Side-chain substitutions in a minibinder against a xylose isomerase domain-containing protein

The target is a xylose isomerase domain-containing protein from Burkholderiaceae.

Target sequence: MSHPSALLHPDLALSPVTLAPCAFEQAFKHTAHAGFKGIGLRYDQFEQYLAQGGTFDEVRGWLSEYGLHVAEAAFLAEWQYHGGLPLVSRRQRGGGADETRERLLHRLHAFLRHCEQFECANVTAVPALRETGELAVAAEEFASLCDLARPYGVRLCLEFMGTSPEISTLASATELVNLANRANGGVLIDTFLFHQGGSLVSDIERIAPERIFNVQLADAKDKPAAQLDMLADRLFPGEGVVPVQAIVNALLARGYDGWWTVELFNPDFARIDPASLAARAAASATALFDNSLTGRRIAGARA

Starting binder, the first template: DDDDDDKKYILRLRKEFEEKIEKYDDEDKKTLEAIFSNYLKYLVILFDFVGFDPDNITKEEFLNLVFSRFDRYKAR

Here is the predicted structure of the unmutated complex.
Amino acid sequence: MSHPSALLHPDLALSPVTLAPCAFEQAFKHTAHAGFKGIGLRYDQFEQYLAQGGTFDEVRGWLSEYGLHVAEAAFLAEWQYHGGLPLVSRRQRGGGADETRERLLHRLHAFLRHCEQFECANVTAVPALRETGELAVAAEEFASLCDLARPYGVRLCLEFMGTSPEISTLASATELVNLANRANGGVLIDTFLFHQGGSLVSDIERIAPERIFNVQLADAKDKPAAQLDMLADRLFPGEGVVPVQAIVNALLARGYDGWWTVELFNPDFARIDPASLAARAAASATALFDNSLTGRRIAGARA
Amino acid sequence: DDDDDDKKYILRLRKEFEEKIEKYDDEDKKTLEAIFSNYLKYLVILFDFVGFDPDNITKEEFLNLVFSRFDRYKAR
């Protein structure tokens, strides 16, 4: 496996939510110009682009032109209840009561096919607000979703969240993915949600490294964790109270070599030039790796 | 129409929540308001709320989740 010395320049990506309300195509341009190798795909934005007369080939053309990879696709939700059949980006009134199994399957397969066509393996799975009541039951539903995704080369990245009563920490996500026991079932570690949910840096040592599929980078405003707003209180790494450096160092020590996506929901960014936001995201993320023990080992390594 | 019904549902949910938290101190109100806001954003903004569907979660279930999460924070 290619490892930390080969990744002195880690695979950095940007989620376009960081640049909101930036236009869909412009987010690709700003991401690439800031030096990112990857971009996060917001599937609802992609679907909106298609609905407005855009094409898949146009988006692929931007990826090729700007030298970007799709680092992750967001997202699948509500997978805990329907035999692993999730909601894919709710765009139409008619909710669960009017959804048929056939329509849910059709939308899921379309989403997975697009991920395959974009060569994007990482799909974010967000937990429901309601509990199943038993983690083992949730694990069976997650396993079913993993099985549906496997033929497309997709792996499900469970994003534990403070909004989920039963899957709020890395520890609970670890137990769930272990119970599900699928090679393509693992976790997404979002450093803001890690902090908000009360996860411990030592929990990174307790998960099998091969279960760590994706990482998102964000810092947090200095508020009690219970009072943080996950769509307003994100800051650039290093500017807040999340131990982002410690989390990154622990992940590197476990041999994590996947994507590192900056994802900053912050309404105040709407008043800031997108190119400036992208440049700050790149600089703050790069600094984490310049400071890491792995980076110091390579850059300053002495016998 | 359905959009108007969704707005009325959310307004009733918010009104009932505000009434239920009147008895809490200022710091606890801040925490409860943050939990409520995060959960509402989960339903409305992250899922690109086109139609709030009460069949998926009732007003009572939603509020119970908010207060249950608050109790977990207080127990920590």

All structures and binding outcomes here come from computation, not from experiment.

The first candidate changes A to M at position 34, N to Q at 56 and L to W at 65, and is predicted to weaken binding. On helix 2, M34 reaches beyond target Q227 to L228 and D229, while loop residue 56 keeps its backbone hydrogen bond to target R130. On helix 3, W65 trades target P165 for R130. No single substitution can be blamed, and the template stays.

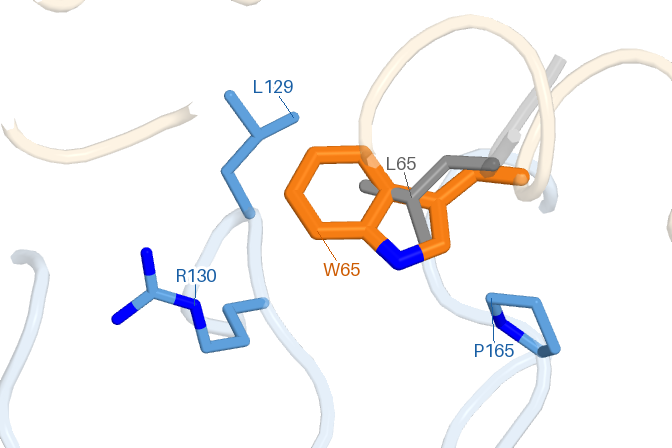
L to W at position 65 beside target L129, R130 and P165, with the old side chain gray, the new one orange and target residues blue. Each close-up shows one of several predicted models, with close polar atoms joined by dashes; only those that persist from model to model count as bonds in the text.

Changing A to L at position 34 and D to Y at 48 is predicted to weaken binding too. L34 still meets target Q227, and Y48 gives up a faint contact with target R90. The binder shifts, and its E27 and T31 lose their hydrogen bonds to Q227, which may explain the cost.

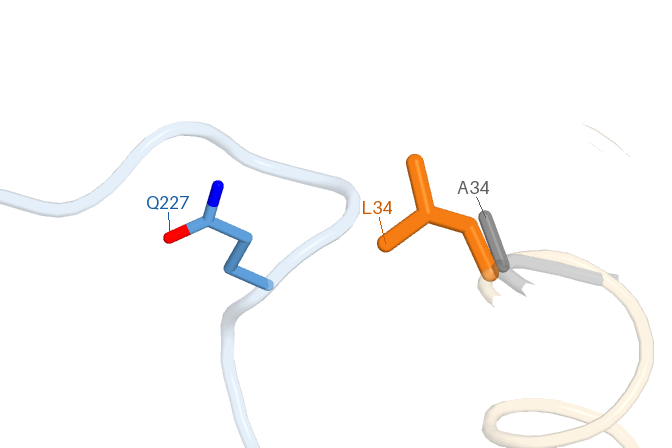
A to L at position 34 near target Q227, with the old binder superimposed on the new pose.

With L to N at position 46 and N to W at 56, predicted binding weakens. N46, on helix 2, swaps a glancing contact with target F75 for a hydrogen bond to E78, which the binder's W56 also leans against. These added contacts do not explain the decline.

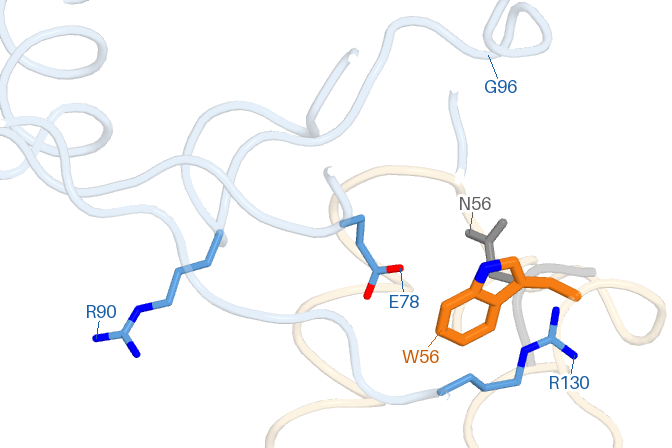
N to W at position 56, with target E78, R90 and R130.

Substituting D to L at position 6, in helix 1, is predicted to strengthen binding greatly. The aspartate's salt bridge to target R93 disappears, and leucine finds no lasting partner. Elsewhere, binder F47 now lies against R93, and binder Y42 against target M161 and M230. The benefit seems indirect, perhaps from helix 2 seating better once the bridge is released. This candidate becomes the template.

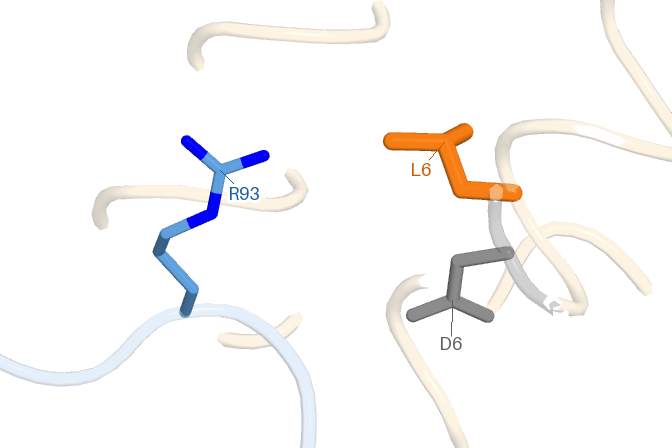
D to L at position 6, with target R93.

The next candidate combines Y to I at position 42, F to Q at 47 and F to S at 49, leaving predicted binding about the same. I42 loses the tyrosine's hydrogen bond to the target's P127 backbone and its contacts with L129 and M161, and Q47 lets go of target G94. A new hydrogen bond from S49 to target D44 may partly compensate. The template is retained.

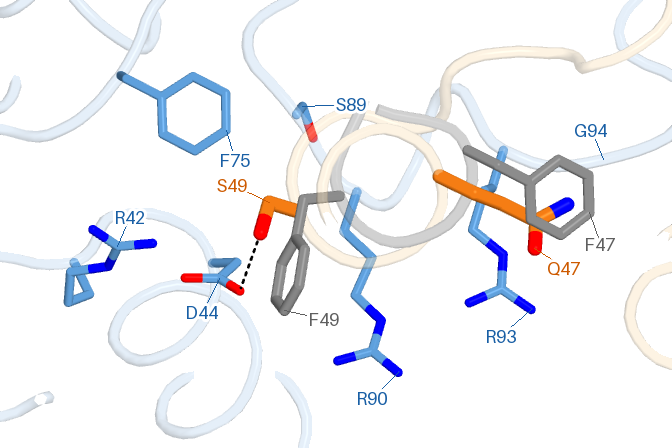
F to S at position 49 and F to Q at 47, among target D44, F75, R90, R93 and G94.

On its own, A to T at position 34 is predicted to weaken binding sharply. Both side chains rest against target Q227, so the contacts offer no explanation. Branched threonine generally suits a helix less well than alanine, though any such cost may depend on the surrounding sequence.

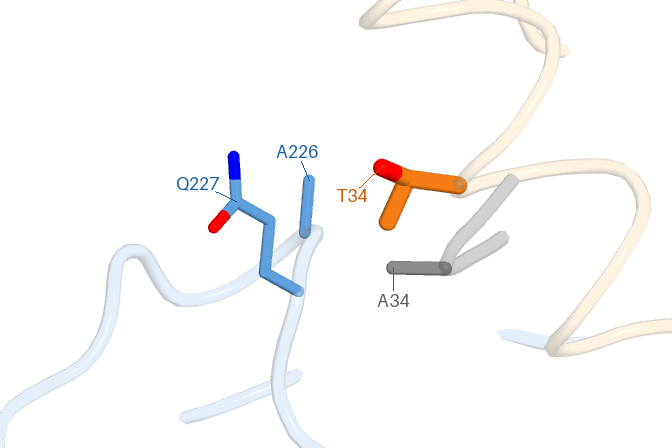
A to T at position 34, beside target A226 and Q227.

R to Q at position 69, on helix 3, makes little difference to predicted binding. Arginine hydrogen-bonds to the backbone of target Q196, whereas glutamine only grazes target G162. That bond appears dispensable, but the template keeps its arginine.

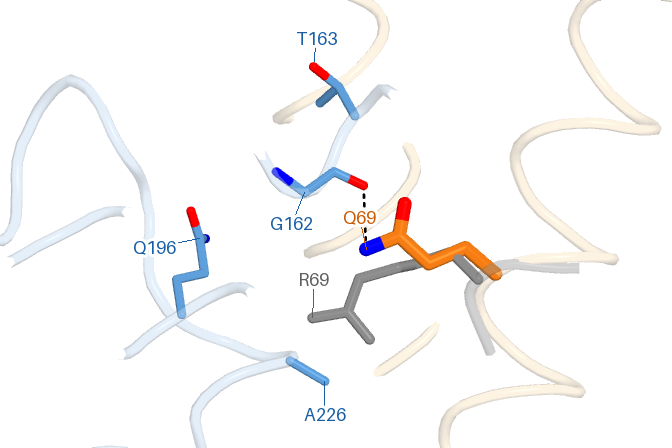
R to Q at position 69, with target G162 and Q196.

After F to I at position 49, modelled binding is essentially unchanged. Isoleucine preserves the contacts with target D44 and F75 and the backbone-to-backbone hydrogen bond with R90, adding contact with S89 and a backbone bond to R91. An aromatic ring seems unnecessary here. The template stands.

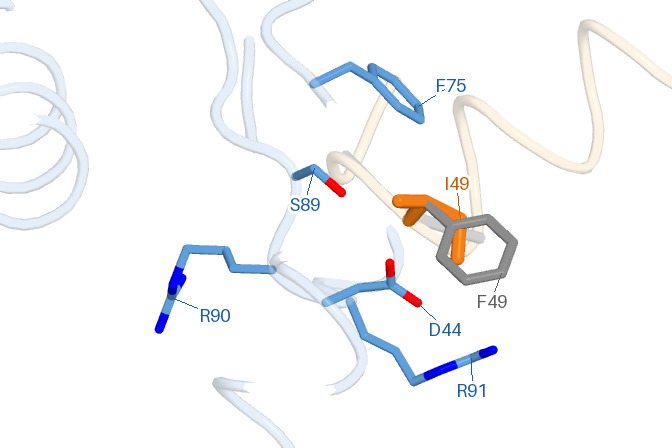
F to I at position 49, with target D44, F75 and S89 through R91.

E to W at position 61, on helix 3, is predicted to weaken binding substantially. Where glutamate only brushes target R130, tryptophan presses against both L129 and R130. The binder moves, separating its K41 from target D229 and its L43 from L129, and breaking the bond from its Y42 to target P127. The indole probably makes room for itself at the expense of helix 2.

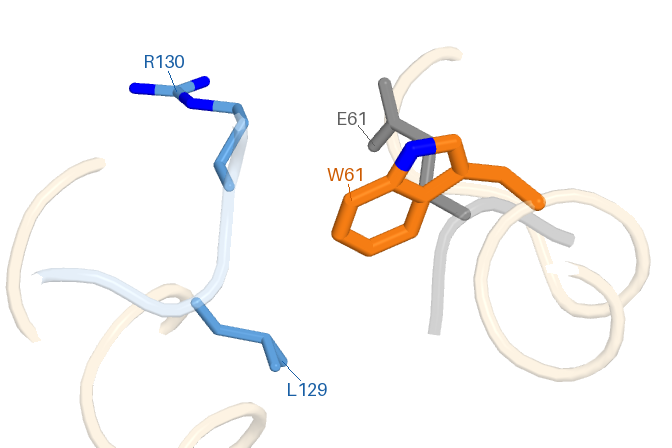
E to W at position 61, beside target L129 and R130.

For L to F at position 46, the prediction is much weaker binding. Leucine sits lightly among target F75, A77, E78 and L129, while phenylalanine settles against E78 alone. The pose shifts, and binder N38 and Y42 lose their hydrogen bonds to the target backbone at M230 and P127. The rigid ring may fit this space poorly.

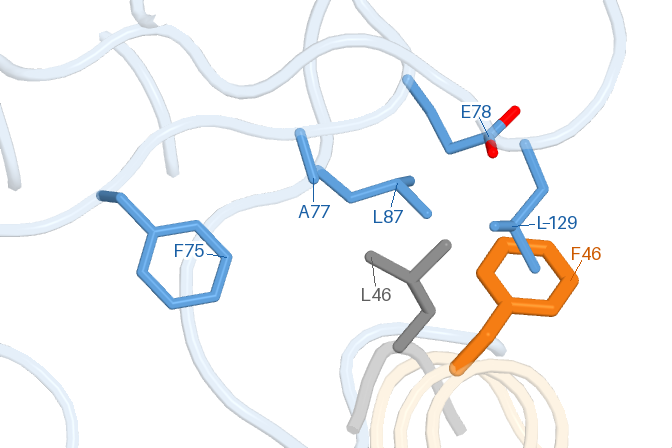
L to F at position 46, among target F75, A77, E78 and L129.

Pairing F to H at position 47 with F to I at 49 is predicted to strengthen binding. H47 leaves target R93 and G94 and only skims R90, while I49 keeps the phenylalanine's partners. Binder D3 gains a salt bridge to R90, and binder I45 and F52 gain nonpolar contacts with target F75 and L87, respectively. Since I49 alone changes little, the histidine seems to make the difference, by itself or through the pairing. Both enter the template.

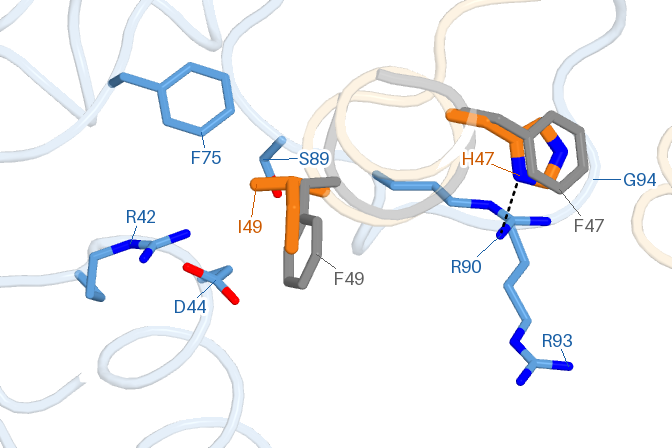
F to I at position 49 and F to H at 47, with target D44, F75, R90 and R93.

Together, Y to F at position 39, S to K at 68 and Y to W at 73 are predicted to strengthen binding. Without the hydroxyl, F39 loses a hydrogen bond to the backbone of target T163, but stays against that residue and adds P165. On helix 3, K68 replaces an unengaged serine, reaching target P165 and forming a salt bridge with E131. W73 covers target P224 as well as A226. Covering prolines and pairing charges are both plausible gains, though their shares cannot be separated. All three are carried forward.

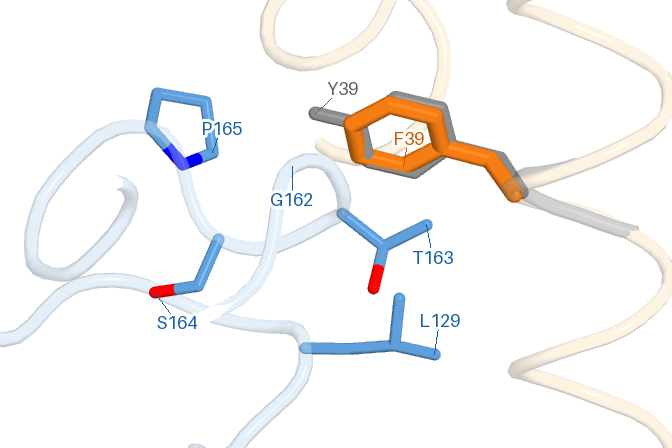
Y to F at position 39, near target T163 and P165.

A candidate with K to F at position 41 and I to A at 49 is predicted to weaken binding markedly. F41 remains against target D229 and L231 but cannot form the lysine's salt bridge to D229. A49 keeps target F75 and the backbone bond to R90, yet no longer reaches D44. The lost charge, the smaller side chain or both could be responsible.

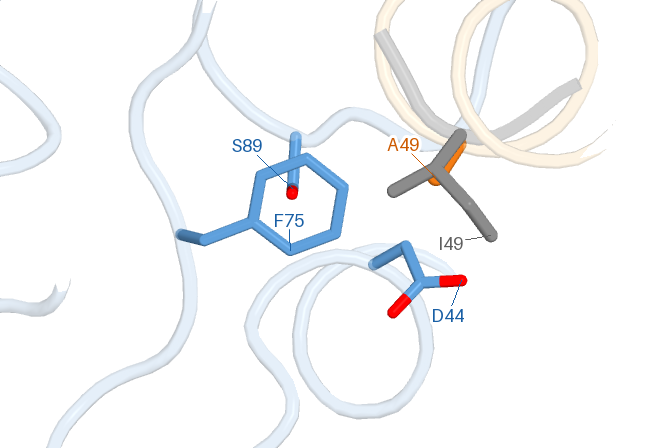
I to A at position 49, with target D44, F75 and S89.

V to N at position 50 leaves predicted binding roughly level. Valine nestles among target F75, L87 and V88, and asparagine hydrogen-bonds to the backbones of those same residues. The new bonds may only repay the cost of stripping water from the amide. Valine stays in the template.

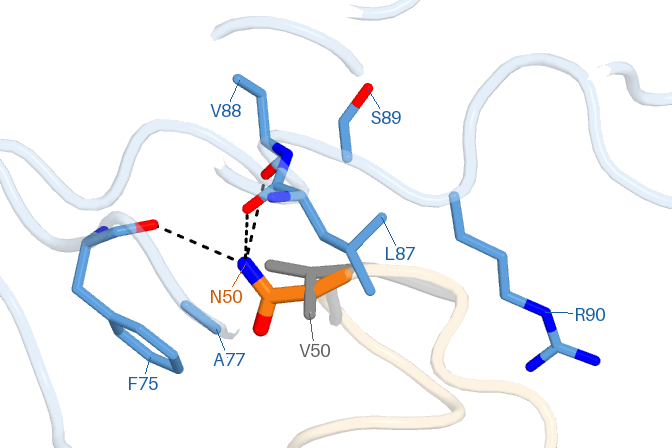
V to N at position 50, among target F75, A77, L87 and V88.

Combining A to T at position 34 with Y to F at 42 has little predicted effect on binding. T34 still meets target Q227. F42 loses the bond to target P127 and contact with M230, but retains V126, L129, M161 and T163. The contacts do not reveal why threonine is tolerated this time, as both the template and the accompanying substitution differ. Neither substitution is kept.

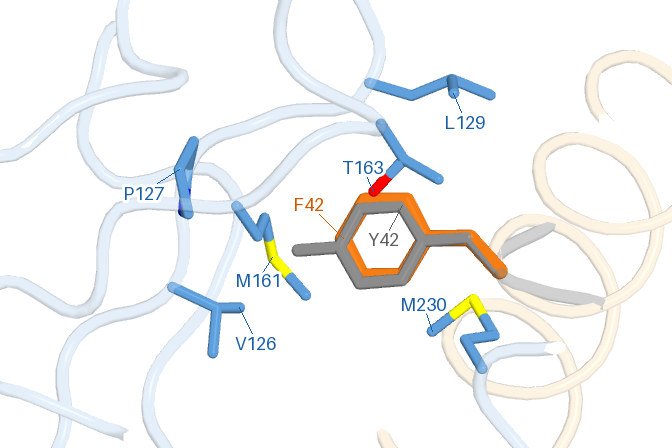
Y to F at position 42, with target V126, P127, L129, M161, T163 and M230.

With D to R at position 53 and K to R at 68, binding is predicted to hold steady. Loop residue 53, previously free of the target, only just reaches its A97. R68 leaves target P165 but preserves the salt bridge to E131, suggesting that either positive side chain can serve. The template is unchanged.

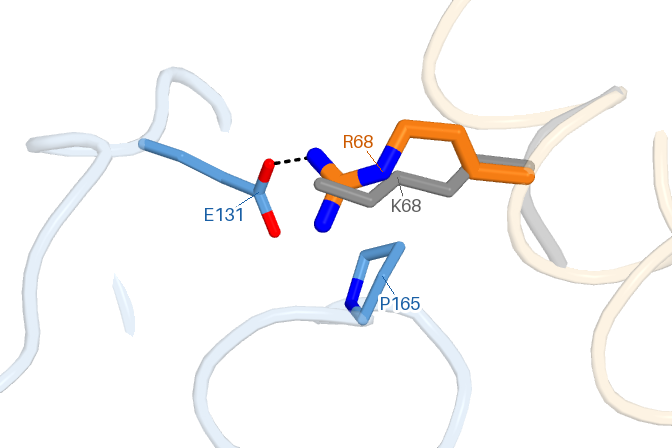
K to R at position 68, beside target E131 and P165.

The best design overall carries D to L at position 6, Y to F at 39, F to H at 47, F to I at 49, S to K at 68 and Y to W at 73. It is predicted to bind far more strongly than the start, and its interface is modelled with confidence.

Final sequence: DDDDDLKKYILRLRKEFEEKIEKYDDEDKKTLEAIFSNFLKYLVILHDIVGFDPDNITKEEFLNLVFKRFDRWKAR

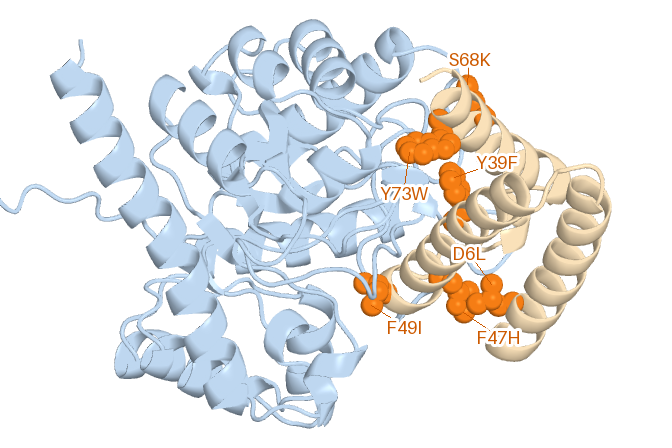
The whole final complex, with the target pale blue, the binder pale orange and side chains that differ from the start as orange spheres.

The predictions favor a binder whose helix 2 lies undisturbed along the target's loops. Polar E27, T31 and N38 hydrogen-bond to the target stretch from Q227 to M230, and positive K41 pairs with target D229. Aromatic F39 and Y42, with aliphatic L43 and L46, cover the target surface around L129, M161 and P165. Binder I45, I49, V50 and F52 supply nonpolar contacts around target F75 and L87. There is some latitude, since position 50 accepts asparagine, and positions 42 and 49 tolerate other side chains in certain combinations.

Around this core, the favored design has leucine rather than aspartate at position 6, the largest predicted gain, and histidine at 47 alongside I49. On helix 3 it places a positive residue at 68, facing target E131, and tryptophan at 73, over target P224, both introduced together with F39. The predictions argue against phenylalanine at 46 and tryptophan at 61, which displace the binder, and against losing the charge at 41 while shrinking 49. Alanine remains the safest choice at 34, as no candidate that replaces it improves predicted binding.